# Interface mutations in an antibody Fv designed against a bacterial mRNA interferase

Target, mRNA interferase: MVDYQWGVFWANLDPARGSEQAGVRPVLVVSVEEVNKVLPVLTVLSLTSLKEGRKIYPVEVFLPASETGLPRDSIAMAYQIRSIAKSRLGEKCGAIVSASLREQIRSAVKLYLDL

Starting Fv: VH: EVQLVESGGGLVQPGGSLRLSCAASGFNMKIFAINWVRQAPGKGLEWVGEIIYNSNKWTTHYAESVKGRFTISRDDSKNSLYLQMNSLKTEDTAVYYCARLDVFLGDEEDDEQDGKPWGQGTTVTVSS VL: DIVMTQTPLSLSVTPGQPASISCKSSQSLVEDDGRNYLNWVLQKPGQSPQRLIYEASFRASGVPDRFSGSGSGTDFTLKISRVEAEDVGVYYCMQDLVGNTFGQGTKLEIK

The predicted pose of the binder on its target:
Amino acid sequence: MVDYQWGVFWANLDPARGSEQAGVRPVLVVSVEEVNKVLPVLTVLSLTSLKEGRKIYPVEVFLPASETGLPRDSIAMAYQIRSIAKSRLGEKCGAIVSASLREQIRSAVKLYLDL
Amino acid sequence: EVQLVESGGGLVQPGGSLRLSCAASGFNMKIFAINWVRQAPGKGLEWVGEIIYNSNKWTTHYAESVKGRFTISRDDSKNSLYLQMNSLKTEDTAVYYCARLDVFLGDEEDDEQDGKPWGQGTTVTVSS
Amino acid sequence: DIVMTQTPLSLSVTPGQPASISCKSSQSLVEDDGRNYLNWVLQKPGQSPQRLIYEASFRASGVPDRFSGSGSGTDFTLKISRVEAEDVGVYYCMQDLVGNTFGQGTKLEIK
Repeated sequence: MVDYQWGVFWANLDPARGSEQAGVRPVLVVSVEEVNKVLPVLTVLSLTSLKEGRKIYPVEVFLPASETGLPRDSIAMAYQIRSIAKSRLGEKCGAIVSASLREQIRSAVKLYLDL
Repeated sequence: EVQLVESGGGLVQPGGSLRLSCAASGFNMKIFAINWVRQAPGKGLEWVGEIIYNSNKWTTHYAESVKGRFTISRDDSKNSLYLQMNSLKTEDTAVYYCARLDVFLGDEEDDEQDGKPWGQGTTVTVSS
Repeated sequence: DIVMTQTPLSLSVTPGQPASISCKSSQSLVEDDGRNYLNWVLQKPGQSPQRLIYEASFRASGVPDRFSGSGSGTDFTLKISRVEAEDVGVYYCMQDLVGNTFGQGTKLEIK
């Protein structure tokens, strides 16, 4: 039994438009699990790998590999929030378990969406 | 409308100090990195530093040429940023701008006030 | 620091003719998210700078379609298909991946 919320999964984001992230990329599920269980869609944030010197912009969240189980340090991008079909999800590659990190993600989403 | 307005420029002697202000309005400073950029007379644009809100804290970064001498700070009650410039050198003579450099302006509903991500600048002259 | 190198540093163009400006970065500006962290900025005489192109190829709001950006990684180009009198000024490329860095500028004049 797979819980989606706060899980990080590989997902196929093609096709994409404009500045949207594309390709097979890790995504963080942020939609509430009660809805995830019944709808065929999920709401996710796209992730990118943290490269040396890469600044972390406002409405981004640093995700340490040591806290998430991700293969490398990553950045969650609240401005890459989108709904995707569950059928786009591949294997799970990490999770956000820290209450502090979850709150940072919530705060970034609230800031971006003016909530 | 989005506006950034610089002030506090003037004439100062080498080794002196000066504080510049950037008054921001029409946007949430936590959403954008805010930058100081300068332009020496007859020269190109040079990035000076930035202040960024991330993970419930404000962080600053500086160009190597000013590191240790310049400090960016803010006052949320006035929606303002400051550039404290110490140990000024003649090569710091420039027009100083505050700006949002890394902004997705083309994605917003068109409003002519949203197109002013740079201030008009304030002049600093460092001379004996 | 990422160094941004523009060529040419000066252009003199007959109205109606095309112009092309090259910008090279000392390290790649494309991330594994597929985005290029490269911008083009114009400073017209006596004015504050304004953005023309973001993410290497997207025109900012209000920018005429005679302006186009292209390139990826380390090599980028700004093209003006037909130069007009209002296009005079200094054009800068700027990277925003690691800090911020401007190129030296390219002054465009009408001859």

Residues prefixed H: or L: belong to the binder's heavy or light chain, and unprefixed residues to the target. Numbering is sequential along each chain.

The site centers on the target loop carrying R54, K55, I56, Y57 and P58, which both chains contact. The heavy chain also reaches the helical residues Q104 and L111, while CDR-L1 meets the strand residues R25, T48 and S49. All structures and binding outcomes here are computed, not measured. Each mutant is built on and compared with the incumbent, the best design so far, and its mutations are kept only if it improves on that design.

## H:D102Q

H:D102, in CDR-H3, lies against Y57. Mutation to glutamine renders the Fv a more potent binder in the prediction, and this mutant becomes the incumbent. The Y57 contact persists, H:I52 joins it, and the CDR-H2 hydrogen bonds rearrange. A neutral amide may be easier to bury beside an aromatic ring than a carboxylate.

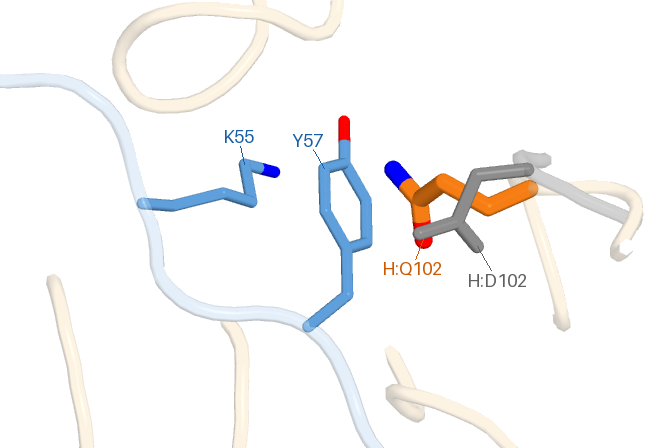
H:D102Q near K55 and Y57, with the old side chain gray, the new one orange and target residues blue. These views use one predicted model apiece and draw its polar contacts as dashes; the discussion ignores those that don't recur across predictions.

## H:I31W, H:L105N and L:N100Q

H:I31 rests on L111, H:L105 rests on Y79, and L:N100 hydrogen-bonds to K55. The computed verdict on mutating all three is a large loss. No reliable complex emerges, so contacts cannot explain it. Crowding by tryptophan and loss of a hydrophobic partner for Y79 are both possible.

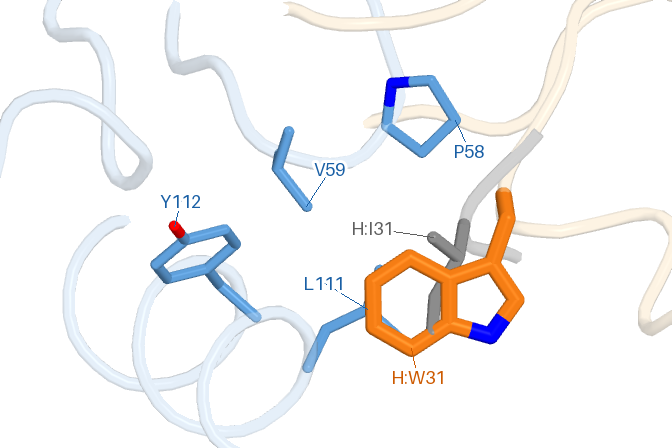
H:I31W with P58, V59, L111 and Y112.

## H:L105P, L:D32S and L:D33L

H:L105 contacts Y79, and L:D33 grazes Q21, R25 and T48. L:D32 hydrogen-bonds to S49 and, through its own backbone, to R25. This set can be regarded as a downgrade to predicted binding. Proline still touches Y79, serine bonds to T48 instead of S49, and leucine settles against R25 and T48. The missing S49 bond or a constrained CDR-H3 could be responsible.

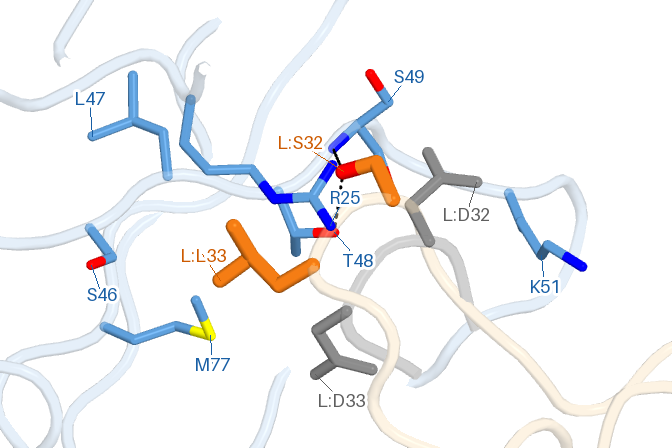
L:D32S and L:D33L with R25, T48, S49 and M77.

## H:F104L and L:D32S

H:F104 sits against V59, and L:D32 bonds to R25 and S49. We would call this pair a loser for modelled binding. Leucine finds no stable contact, while serine keeps R25 and exchanges the S49 side chain for T48 and the S49 backbone. Lost aromatic packing plausibly contributes, but cannot be separated from the serine's effect.

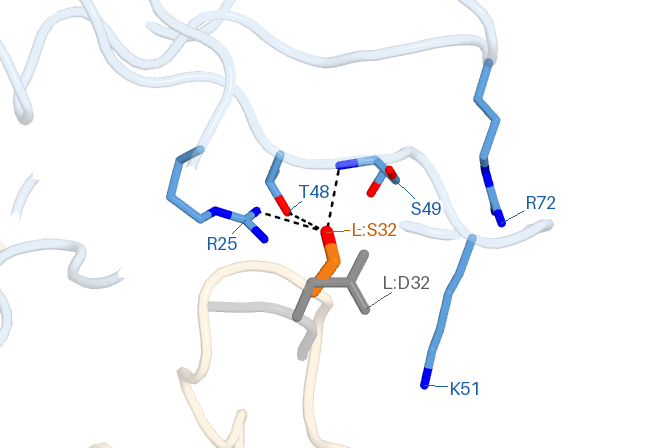
L:D32S with R25, T48 and S49.

## H:F104I, L:D32P and L:R35Q

The same two positions change along with L:R35, which brushes M77 and Y79. For this mutant, predicted affinity falls relative to the incumbent. Isoleucine and glutamine only skim Y79, and proline retains just the backbone bond to R25. Giving up both V59 and S49 is a likely cost.

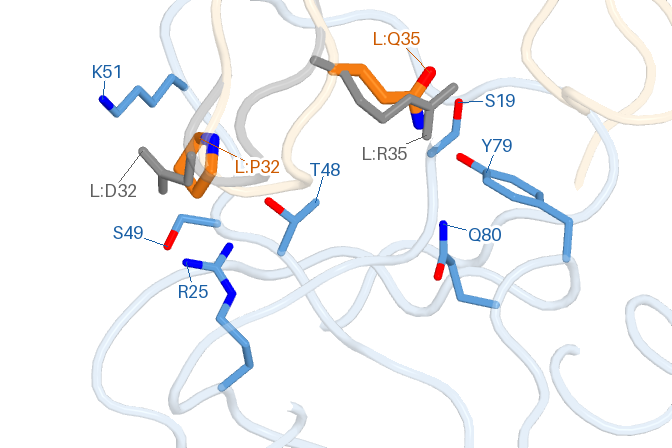
L:D32P and L:R35Q with R25, S49 and Y79.

## L:D32S, L:R35H and L:D96H

Here L:D32 and L:R35 change together with L:D96, whose backbone bonds to Y57. Set against the incumbent, the mutant shows inferior computed binding. Serine again trades S49 for T48, L:H35 reaches S19 and E20, and L:H96 adds a side-chain bond to Y57. These gains may not offset the lost S49 bond and the departure of H:I52 from Y57.

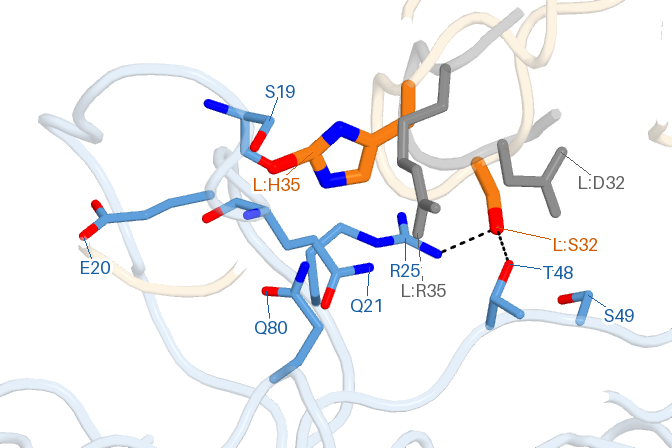
L:D32S and L:R35H with S19, E20, R25, T48 and S49.

## L:D96N

L:D96, in CDR-L3, engages Y57 through its backbone alone. Mutation to asparagine is predicted to render the binder less potent. The backbone bond survives and L:F58 gains contact with G18, so the contacts do not explain the decline. The negative charge may be useful near the target's basic loop.

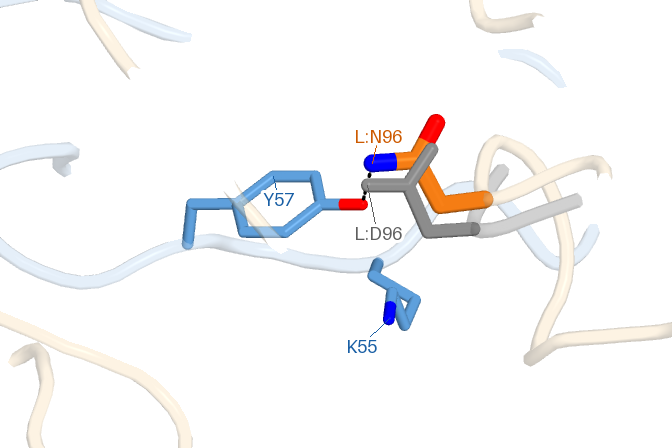
L:D96N with K55 and Y57.

## H:N28V and L:D32W

H:N28 lies at the edge of L111, while L:D32 holds R25 and S49. The verdict is a large predicted loss, and the complex cannot be placed with confidence. Tryptophan may be too bulky for the polar strand site, although a contribution from valine is not excluded.

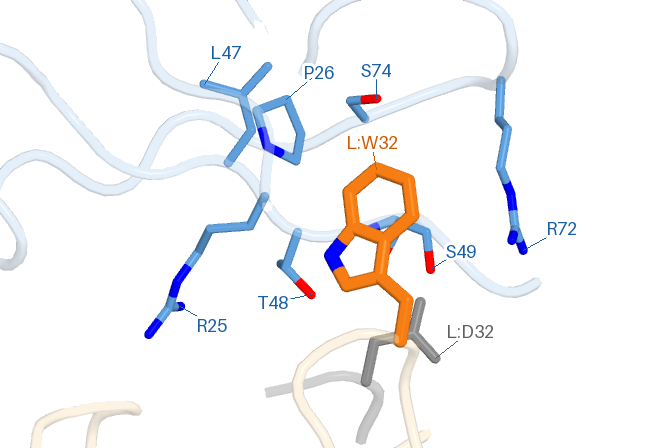
L:D32W with R25, T48, S49 and R72.

## L:R35L

L:R35 makes only glancing contact with M77 and Y79. Its mutation to leucine amounts to a downgrade in modelled binding. Leucine lies against S19 instead, and both the salt bridge from L:E31 to R54 and the packing of H:I52 against Y57 disappear. Arginine may therefore help indirectly, by positioning other interface residues.

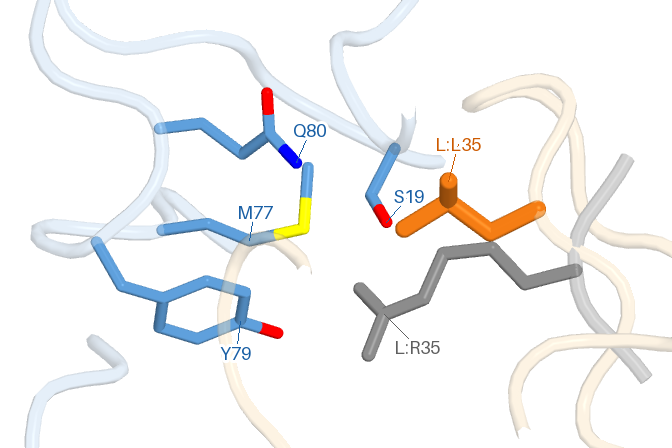
L:R35L with S19, M77 and Y79.

## H:A33I and L:Y37F

H:A33 scarcely reaches P58, and L:Y37 bonds to R54 while leaning on Y57. We would call this pair a winner for predicted binding, and both mutations enter the incumbent. Isoleucine covers Y57 and P58, and phenylalanine keeps Y57 without the R54 bond. Fuller hydrophobic enclosure of the loop probably outweighs that bond, though neither mutation is tested alone.

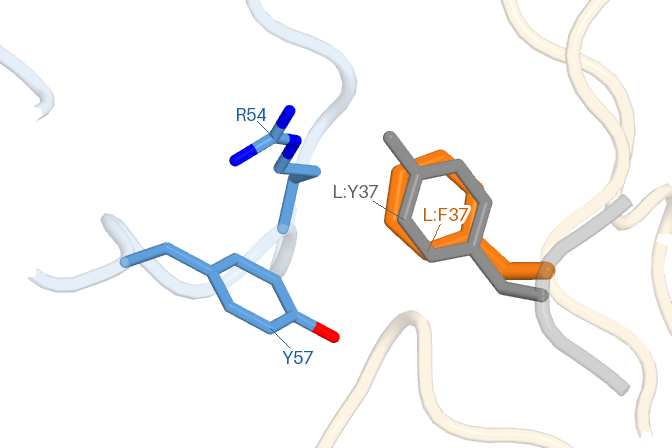
L:Y37F with R54 and Y57.

## H:E50I

H:E50, in CDR-H2, lies along K55 and forms a salt bridge with it. For the isoleucine mutant, predicted affinity falls far below the incumbent's. The new side chain hardly meets K55, which suggests that this lysine needs a countercharge when it enters the interface.

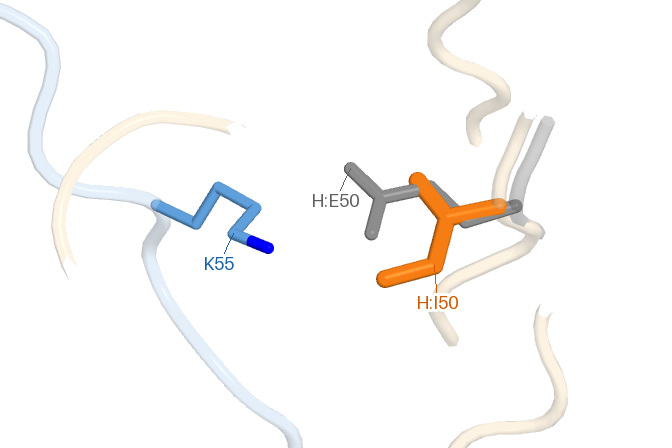
H:E50I with K55.

## L:E31Y, L:D96Y and L:L97Q

L:E31 forms a salt bridge with R54, and L:L97 lies against the same arginine. The backbones of L:D96 and L:L97 bond to Y57 and K55, respectively. Compared with the incumbent, the mutant proves inferior in modelled binding. L:Y31 contacts T48, K51 and R54, with a hydrogen bond replacing the salt bridge. Both backbone bonds remain, but L:Q97 leaves R54. A looser hold on that arginine is one plausible cause.

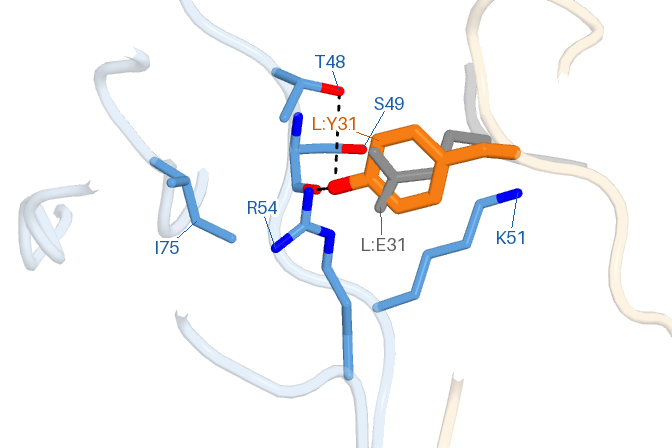
L:E31Y with T48, K51 and R54.

## H:N54V

H:N54 touches I56 and hydrogen-bonds to the backbone of Y57 and E60. Valine here is expected to render the binder less potent. It preserves the I56 contact, but its side chain cannot form hydrogen bonds, probably leaving this stretch of target backbone without a polar partner.

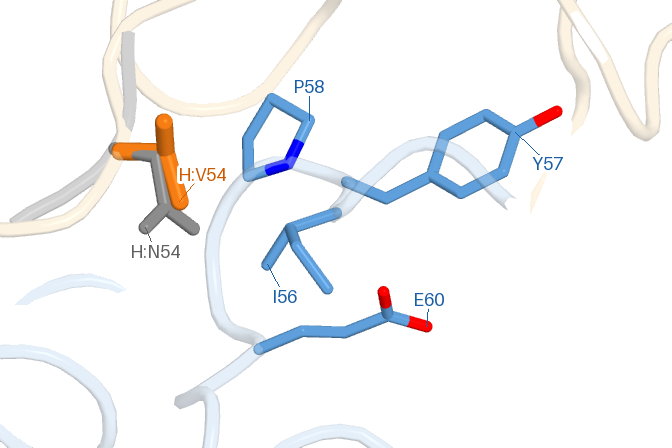
H:N54V with I56, Y57, P58 and E60.

## H:I31L, H:N56M and L:D33L

H:I31 contacts L111, H:N56 has no persistent partner, and L:D33 lightly touches R25, T48 and M77. The computed verdict is a gain, and all three mutations are carried forward. H:L31 keeps L111, H:M56 extends over the helical residues E103, Q104 and S107, and L:L33 rests against Q21 and R25. Added packing on both flanks of the site is the likely benefit. No single mutation can be credited, and L:D33L also occurs in an earlier losing mutant.

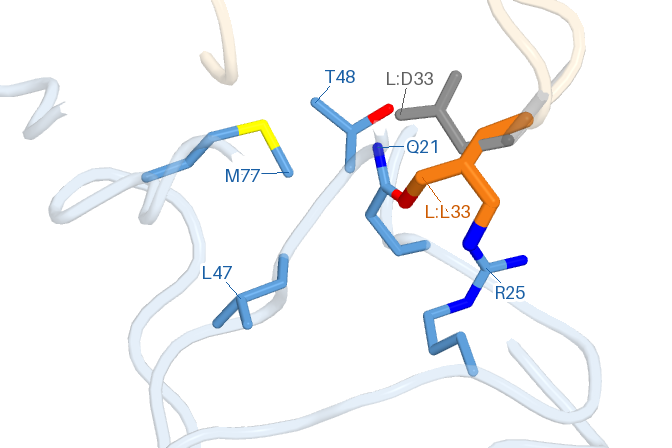
L:D33L with Q21, R25, T48 and M77.

## H:E108Y, L:D32T and L:L97D

H:E108 makes no lasting target contact, L:D32 now bonds to T48 and S49, and L:L97 lies across K51 and R54. This set is best read as a severe downgrade to predicted binding. Tyrosine stays unengaged and threonine keeps only T48. Aspartate gains a salt bridge with K51 but gives up the leucine's packing, while H:I52 withdraws from K55 and Y57. The new charge pair apparently cannot repay these combined losses.

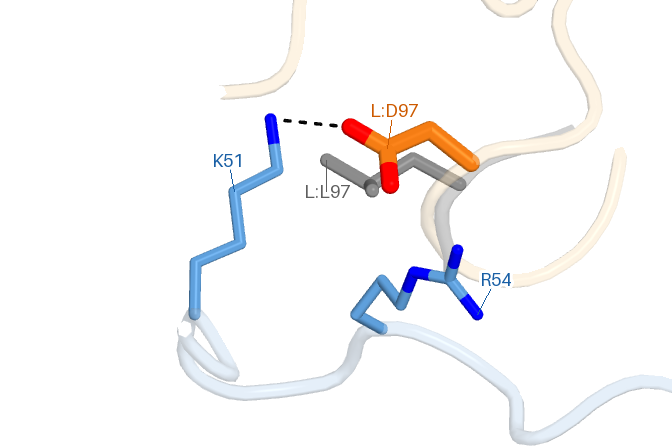
L:L97D with K51 and R54.

## H:E50Q and L:E31W

H:E50 pairs with K55, and L:E31 pairs with R54 while touching T48. We would call this mutant a heavy loser for computed binding. Glutamine only grazes K55, and tryptophan lies against K51 and R54, so both salt bridges are gone. Together with H:E50I, this suggests that charge matters at H:50, although the tryptophan may share the blame.

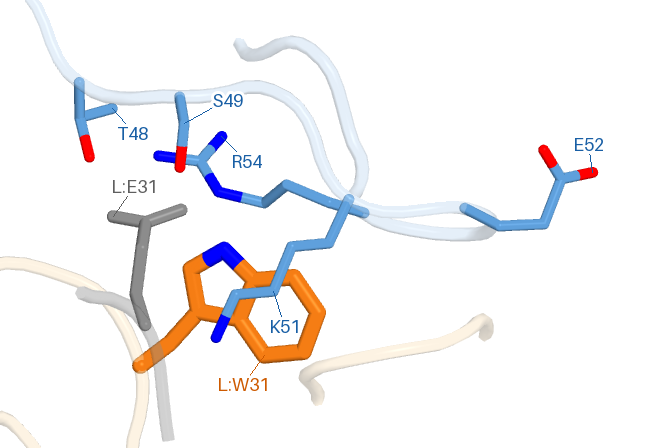
L:E31W with T48, K51 and R54.

## The final design and what the target favors

The best design combines H:I31L, H:A33I, H:N56M, H:D102Q, L:D33L and L:Y37F. It is predicted to bind far better than the starting Fv, and its interface is modelled with confidence.

Final Fv: VH: EVQLVESGGGLVQPGGSLRLSCAASGFNMKLFIINWVRQAPGKGLEWVGEIIYNSMKWTTHYAESVKGRFTISRDDSKNSLYLQMNSLKTEDTAVYYCARLQVFLGDEEDDEQDGKPWGQGTTVTVSS VL: DIVMTQTPLSLSVTPGQPASISCKSSQSLVEDLGRNFLNWVLQKPGQSPQRLIYEASFRASGVPDRFSGSGSGTDFTLKISRVEAEDVGVYYCMQDLVGNTFGQGTKLEIK

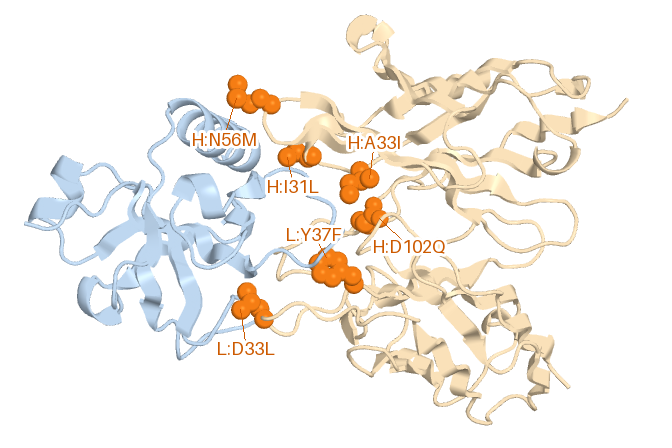
The final complex, with the target pale blue, the binder pale orange and the mutated side chains as orange spheres.

The predictions favor acidic partners for the basic loop. The clearest case is glutamate at H:50 opposite K55, with less direct support for L:E31 opposite R54. Around Y57 and P58 they favor uncharged packing, supplied by H:I33, H:I52, H:Q102 and L:F37, although L:96 does better as aspartate than as asparagine. H:54 suits a side chain that can hydrogen-bond to the target backbone, and L:35 suits arginine despite its sparse contacts.

On the flanks, where the evidence comes from combined mutations, the predictions favor hydrophobic side chains: H:L31 and H:M56 on the helical surface, H:F104 and H:L105 near Y79, L:L33 beside R25, and L:L97 across K51 and R54. Aspartate at L:32 appears to suit T48 and S49, since every mutant replacing it fares worse, though none changes it alone. The predictions disfavor exchanging the loop's salt bridges or the hydrogen bonds of H:N54 for nonpolar contact, above all at K55.